Engineer: An exposed tyrosine sits on a strand of this site, beside a glycine. The target is a phosphoinositide phospholipase C from tetrapods, and the binder is a 64-residue minibinder.

Target sequence: MELQNGKFLDNGGCGYILKPEFLRNRNSTFNPHNVGRYSKPISLSIRLISGHQLPPSNLSKSNKADPLVQIEIYGVPEDQAKRKSSVIKSNALSPRWDETFSFTVQVPELALIRFCVQDEISLVANDFLGQYTLPLLSLSKGYCTVPLFSKRGGKLEPASLFVYVWYY

Starting binder: FPADKYLAIPVRLESGMLPPGFLLPDGKILVRGFDDNDNDEVLIYDLEQRLLERTPYDAEIYNF

Structure prediction before any mutation:
Amino acid sequence: MELQNGKFLDNGGCGYILKPEFLRNRNSTFNPHNVGRYSKPISLSIRLISGHQLPPSNLSKSNKADPLVQIEIYGVPEDQAKRKSSVIKSNALSPRWDETFSFTVQVPELALIRFCVQDEISLVANDFLGQYTLPLLSLSKGYCTVPLFSKRGGKLEPASLFVYVWYY
Amino acid sequence: FPADKYLAIPVRLESGMLPPGFLLPDGKILVRGFDDNDNDEVLIYDLEQRLLERTPYDAEIYNF
Repeated sequence: MELQNGKFLDNGGCGYILKPEFLRNRNSTFNPHNVGRYSKPISLSIRLISGHQLPPSNLSKSNKADPLVQIEIYGVPEDQAKRKSSVIKSNALSPRWDETFSFTVQVPELALIRFCVQDEISLVANDFLGQYTLPLLSLSKGYCTVPLFSKRGGKLEPASLFVYVWYY
Repeated sequence: FPADKYLAIPVRLESGMLPPGFLLPDGKILVRGFDDNDNDEVLIYDLEQRLLERTPYDAEIYNF
């Protein structure tokens, strides 16, 4: 894992000591096999409205990328999901999807949500443009701007997504 | 590797990134990363934060 600040030094340049979140935040009462018994499911709605100034792909250096967004949920096995938007042709500057994705999340307290923006190169190949992963419950309800980051964690300003988030 | 059979936990990298790590029953944690040439790889850690293995990502073996 490459760090923007150069701290990832182990393993020949991928970074340095990886500290898994559960080792730093481990609670002695936490039991991953029983988590569902203590959590109330939510119904999550993500309206993917548009993108703004998406980054150029390594395979295309123009603003003419064909962007799509994959929305991913990670957590307990039953919550893991991936959904893709349609592809917007030749518009990385201000693509508009206006598509809504619905998820039922059984254990939202353990869930991560990832927004992964890709350029469709062919019917079978996509190129990475940017991503953002965060705890699901850290996502603000309502209209929200989603920043985008490189594979190495660098912020890709001014690139962003515009979404509407609701859950109950 | 059936990632959807295992708990995905947040793994905080020193970069600030929060990728999912897939926790295996033997205590290994699999994280998708990349090498110095931006080729995808799988990093395998233990619960004591030690890197046990790096292997090239292979979609025929891994699906995360």

How do they meet?

Analyst: The binder's first strand forms a backbone hydrogen bond with the target's Gly75, and its second packs against that tyrosine, Tyr74. Farther along, binder aspartates pair with the target's Lys151 and Arg152. All structures and binding outcomes here are computed predictions, with no measurements behind them.

Engineer: The starting binder is our reference, meaning the best design so far. What about threonine in place of Ala8, leucine in place of Ile9 and tryptophan in place of Phe34?

Analyst: Ala8 makes that bond to the target's Gly75 and packs against Tyr74. Ile9 grazes the target's Leu112, and Phe34 rests on its Lys151. The predicted effect is strongly negative, with no reliable binding pose. No single mutation can be blamed.

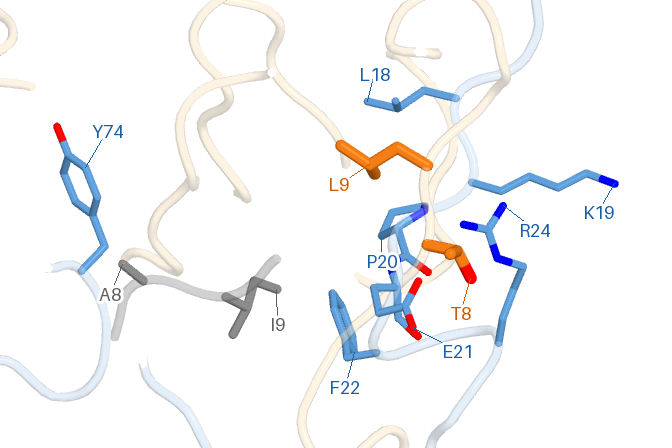
Threonine 8 and leucine 9 overlaid on the reference pose near target Leu18 and Tyr74, with old side chains gray, new ones orange and target residues blue. Throughout, dashed lines are the polar contacts of just the one model drawn; some don't hold up in repeat predictions, and the text doesn't count them.

Engineer: And glutamate in place of Arg54?

Analyst: Arg54, on the binder's fifth strand, has no lasting target contact. The mutation is expected to hurt badly and leaves the pose uncertain. Contacts don't explain this, though reversing a charge could disturb the binder's own fold.

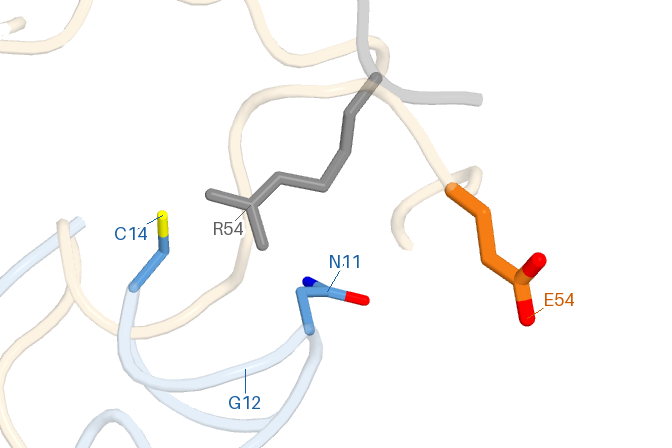
Glutamate in place of Arg54, overlaid on the reference pose near target Asn11 and Cys14.

Engineer: Isoleucine in place of Tyr6?

Analyst: This loop residue has a backbone hydrogen bond with the target's Gln80. The predicted effect is negative, and no dependable pose emerges. Isoleucine branches close to the backbone, which may disfavor the shape that bond needs.

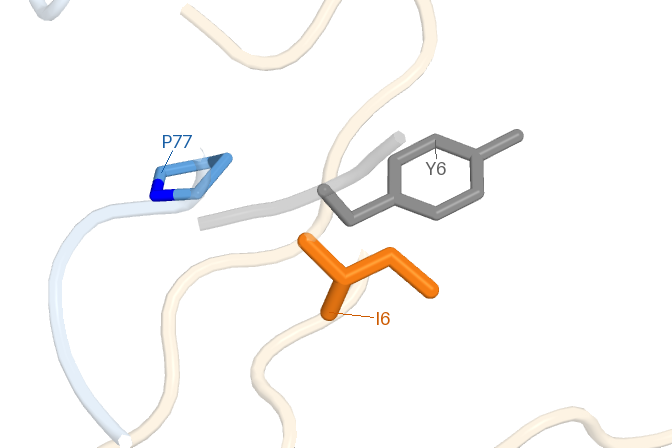
Isoleucine in place of Tyr6, with target Pro77.

Engineer: Take histidine in place of Ala8, glutamate in place of Met17 and tyrosine in place of Asp38.

Analyst: Ala8 lies against the target's Tyr74 and Gly75, Met17 against its Lys151 to Gly153, and Asp38 forms a salt bridge with its Arg152. Together they are expected to hurt greatly. The pose is unresolved, and three contacts change at once, so the cause is unclear.

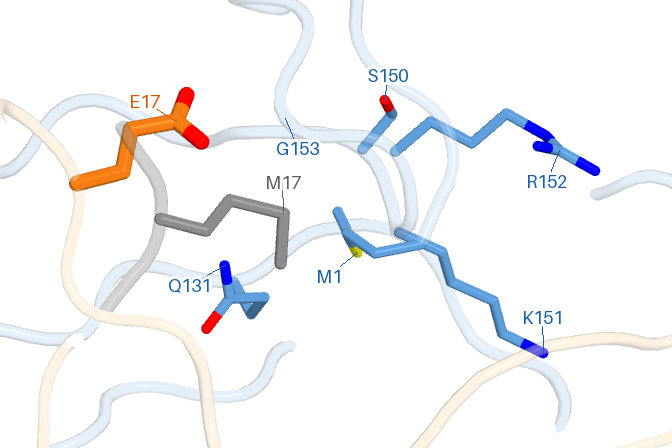
Glutamate in place of Met17, overlaid on the reference pose near target Lys151, Arg152 and Gly153.

Engineer: What does histidine in place of Leu47 do?

Analyst: Leu47, in a loop, only brushes the target's Leu23. The predicted effect is sharply negative, without a credible pose. Such a light contact hardly accounts for it.

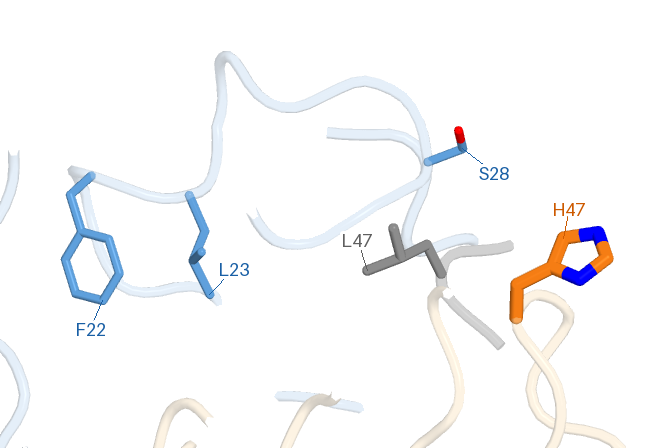
Histidine in place of Leu47, with target Phe22, Leu23 and Ser28.

Engineer: Suppose we put valine in place of Ala8, alone.

Analyst: That is again the residue fitted against the target's Tyr74 and Gly75. Valine is expected to hurt severely, and the binder finds no clear placement. With the backbones so close, there may be room for little beyond a methyl group. The threonine and histidine variants fit that reading, though they carry other mutations.

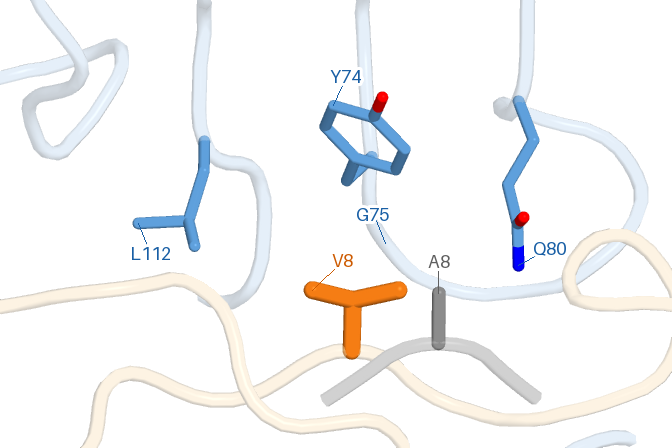
Valine in place of Ala8, with target Tyr74, Gly75, Gln80 and Leu112.

Engineer: How about phenylalanine in place of Asp4, lysine in place of Ser15 and arginine in place of Tyr45?

Analyst: Asp4 skims the target's Pro77 and Gln80, Ser15 skims its Arg152, and Tyr45 has no stable partner there. The predicted effect is strongly negative, with no trustworthy pose. Added positive charge may suit a basic target loop poorly, but the mutations can't be separated.

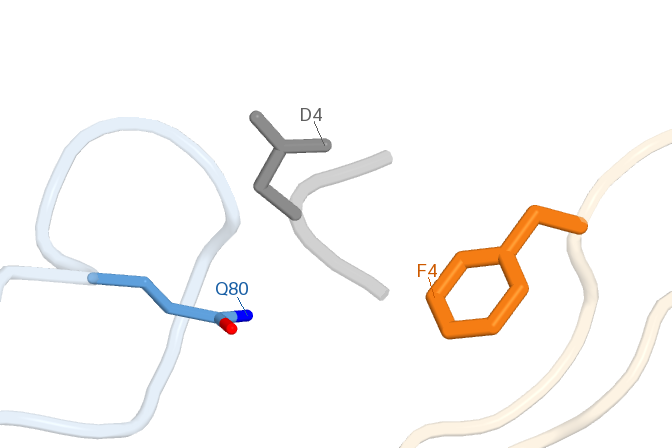
Phenylalanine in place of Asp4, overlaid on the reference pose near target Gln80.

Engineer: Methionine in place of Pro10?

Analyst: Pro10, on the first strand, sits against the target's Leu112. This is expected to hurt, and the pose becomes doubtful. Methionine is also hydrophobic, so proline's compact, rigid ring may be what matters.

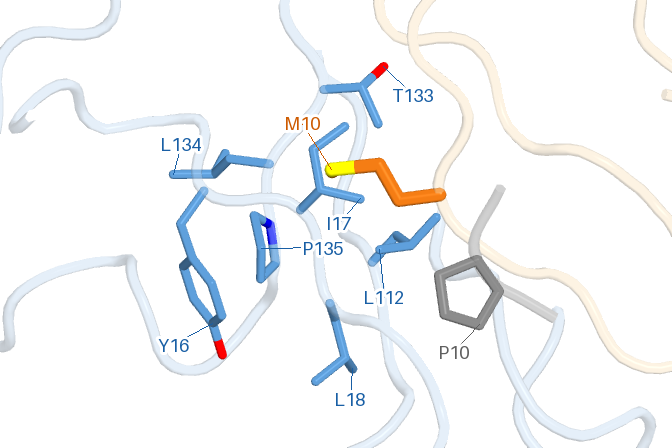
Methionine in place of Pro10, with target Leu18, Leu112 and Pro135.

Engineer: And tyrosine in place of Leu7?

Analyst: Leu7 nestles against the target's Val76. The variant is expected to hurt considerably and has no convincing pose. A broad ring with a polar tip may fit this nonpolar spot less well than leucine.

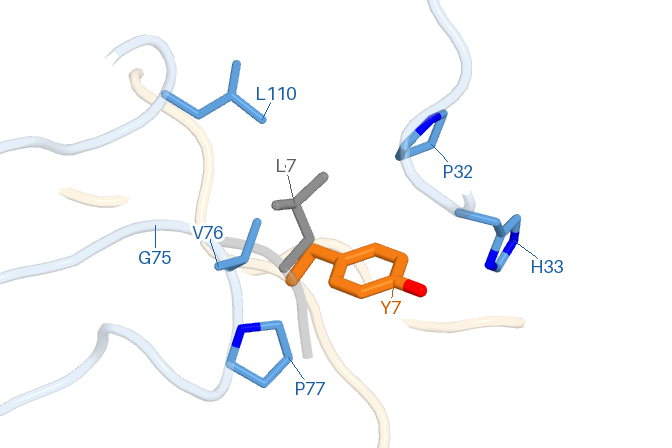
Tyrosine in place of Leu7, overlaid on the reference pose near target Pro32, Val76 and Leu110.

Engineer: What happens with proline in place of Val11?

Analyst: Val11 makes only glancing contact with the target's Leu18. The predicted effect is heavily negative, with the placement unsettled. Proline lacks a backbone amide hydrogen and probably disrupts the first strand.

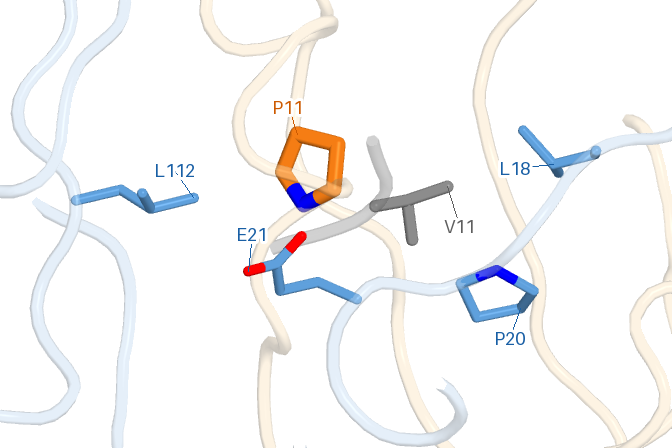
Proline in place of Val11, overlaid on the reference pose near target Leu18 and Leu112.

Engineer: Phenylalanine in place of Pro19?

Analyst: Pro19, on the second strand, just reaches the target's Leu112. The predicted effect is positive, and this variant becomes the reference. The pose shifts, Phe19 packs against the target's Gln131, and the binder's Phe64 gains a backbone hydrogen bond with target Lys82. The larger ring plausibly covers surface that proline cannot reach.

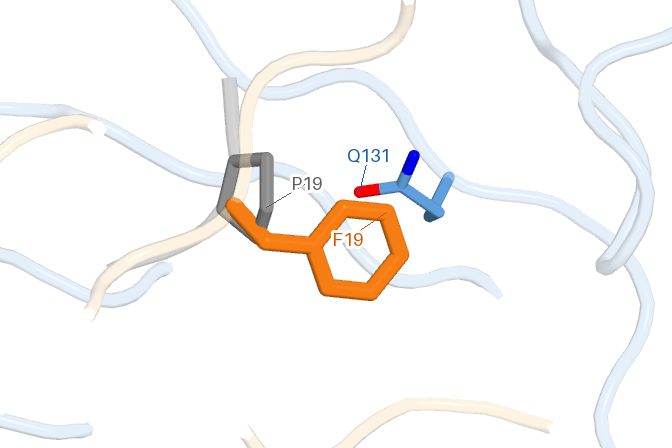
Phenylalanine in place of Pro19 beside target Gln131, with the old binder overlaid on the new pose.

Engineer: From there, aspartate in place of Phe34?

Analyst: Phe34, on the third strand, leans on the target's Lys151. The mutation is expected to hurt. Asp34 forms a salt bridge with that lysine, and the binder's Asp35 and Asp36 gain bonds to target Arg152. However, binder Asp38 loses its packing and backbone hydrogen bond with Lys151. Exposed charge pairs may not repay those losses and the missing ring.

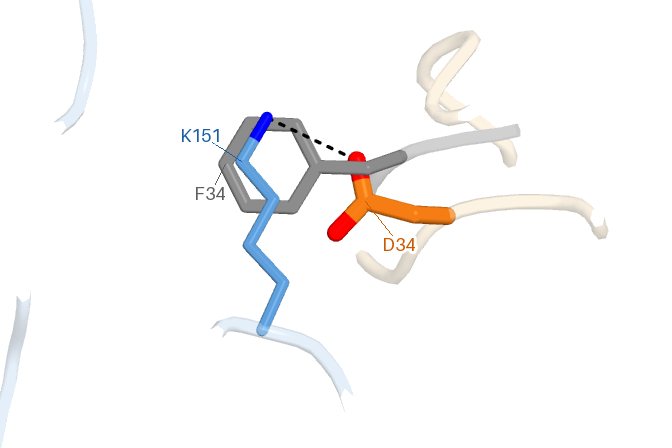
Aspartate in place of Phe34, with target Lys151.

Engineer: Consider serine in place of Asp4, alanine in place of Gly33 and glutamate in place of Asp38.

Analyst: Asp4 brushes the target's Pro77 and Gln80, and Gly33 has no steady partner. Asp38 holds the target's Lys151 and forms a salt bridge with Arg152. The set is expected to help, and all three enter the reference. Ser4 and Ala33 leave their contacts unchanged, while Glu38 keeps Lys151 but drops the salt bridge. That bridge seems dispensable, but contacts don't explain the gain or credit any one mutation.

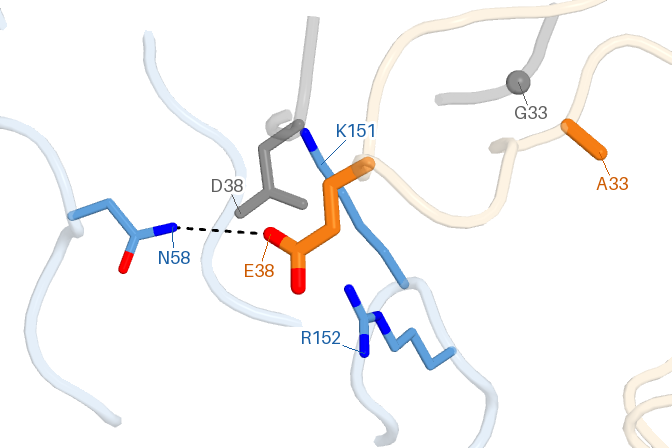
Glutamate in place of Asp38 and alanine in place of Gly33, with target Asn58, Lys151 and Arg152.

Engineer: Valine in place of Ile9, phenylalanine in place of Leu18 and tyrosine in place of Phe34?

Analyst: Ile9 grazes the target's Leu23 and Leu112. The binder's Leu18 rests on target Leu134 and Pro135, and Phe34 on target Phe128 and Lys151. The predicted effect is strongly negative. Val9 stays peripheral, Phe18 moves to the target's Cys14, and Tyr34 keeps Lys151 but trades Phe128 for a hydrogen bond with Arg114. Binder Met17 gains target Phe149, while Phe19 loses target Gln131. The rearranged packing may be the cost, though no mutation is isolated.

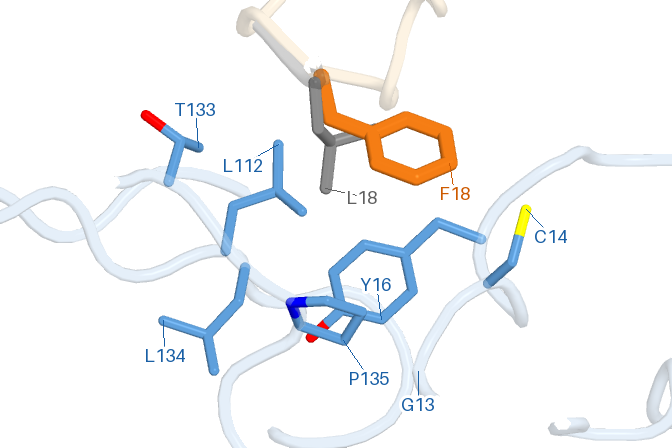
Phenylalanine in place of binder Leu18, with target Cys14, Leu134 and Pro135.

Engineer: What of aspartate in place of Leu7, glutamate in place of Ser15 and histidine in place of Pro25?

Analyst: Leu7 covers the target's Val76, Ser15 skims its Arg152 and Gly153, and Pro25 has no regular contact. These are expected to hurt badly, and no firm pose results. A charge at the nonpolar Leu7 contact is one suspect among three.

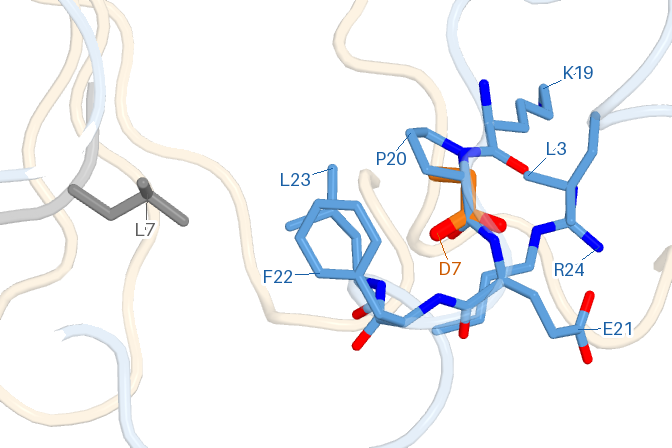
Aspartate in place of Leu7, overlaid on the reference pose near target Lys19, Phe22 and Arg24.

Engineer: Tyrosine in place of the binder's Phe22?

Analyst: This second-strand ring lies against the target's Tyr74. The predicted effect is negative, although Tyr22 keeps the contact. Its hydroxyl may be partly buried without a partner, but the contacts don't settle that.

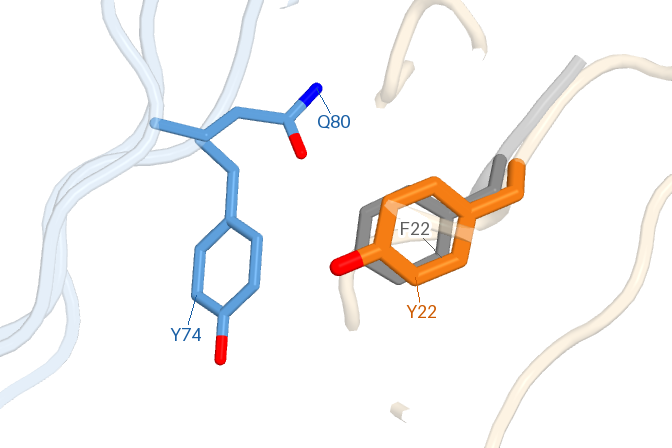
Tyrosine in place of binder Phe22, with target Tyr74 and Gln80.

Engineer: And lysine in place of Pro2?

Analyst: Pro2 sits near the chain's start, with no persistent target contact. Lysine is expected to help and joins the reference. It makes no lasting contact either, so any benefit is presumably indirect.

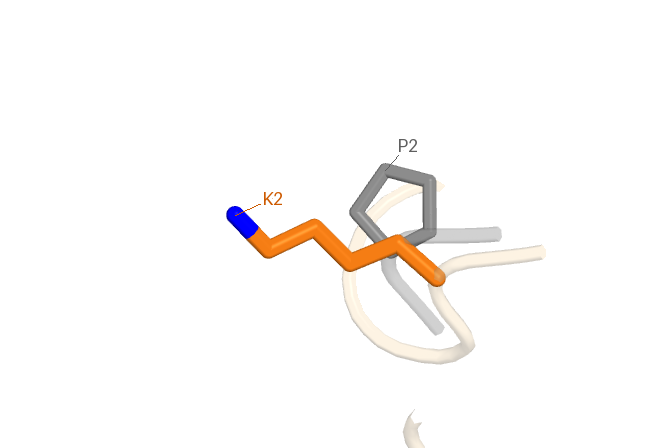
Lysine in place of Pro2, with no target residue near enough to draw.

Engineer: Arginine in place of Pro25?

Analyst: This loop proline has no steady hold on the target. The predicted effect is strongly negative, with no reliable pose. Contacts offer no explanation, but proline may help shape the binder's loop.

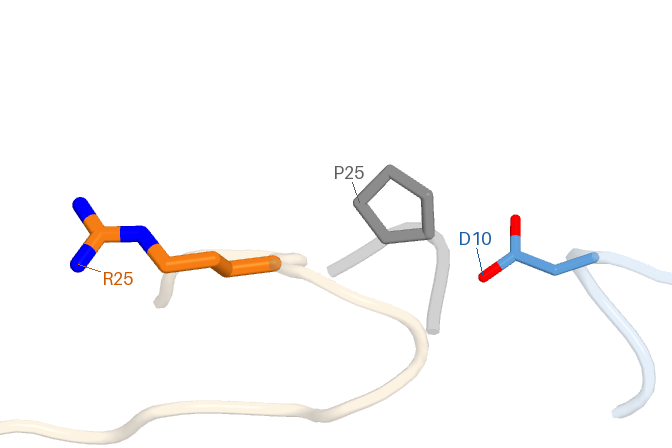
Arginine in place of Pro25, overlaid on the reference pose near target Asp10.

Engineer: Which design comes out best overall?

Analyst: The one carrying Lys2, Ser4, Phe19, Ala33 and Glu38. It is predicted to bind far better than the start, with a confidently modelled interface.

Final binder: FKASKYLAIPVRLESGMLFPGFLLPDGKILVRAFDDNENDEVLIYDLEQRLLERTPYDAEIYNF

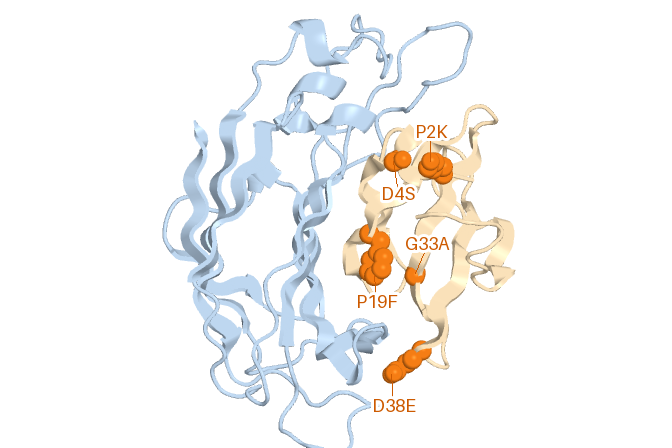
The final complex, with the target pale blue, the binder pale orange and side chains that differ from the start as orange spheres.

Engineer: So what does this target want from a binder?

Analyst: The predictions favor a small alanine at binder position 8, bonded backbone to backbone with the target's Gly75. Beside it, they favor Tyr6 at the target's Gln80, Leu7 against its Phe30, Pro32 and Val76, and compact Pro10 on its Leu112.

On the second strand, the best design has Met17 at the target's Gly153, Leu18 on its Pro135, Phe19 on its Gln131, and Pro20 and Phe22 against its Tyr74. At the basic loop, binder Phe34 packs against target Phe128 and Lys151, while Asp36 and Glu38 make backbone hydrogen bonds with Arg152 and Lys151 respectively. Binder Phe64 adds one with target Lys82.

The predictions argue against bulk at position 8, tyrosine at 7 or 22, proline at 11, and trading the ring at 34 for a salt bridge. They also favor keeping the binder's Pro25, Leu47 and Arg54, even though these have little or no contact with the target.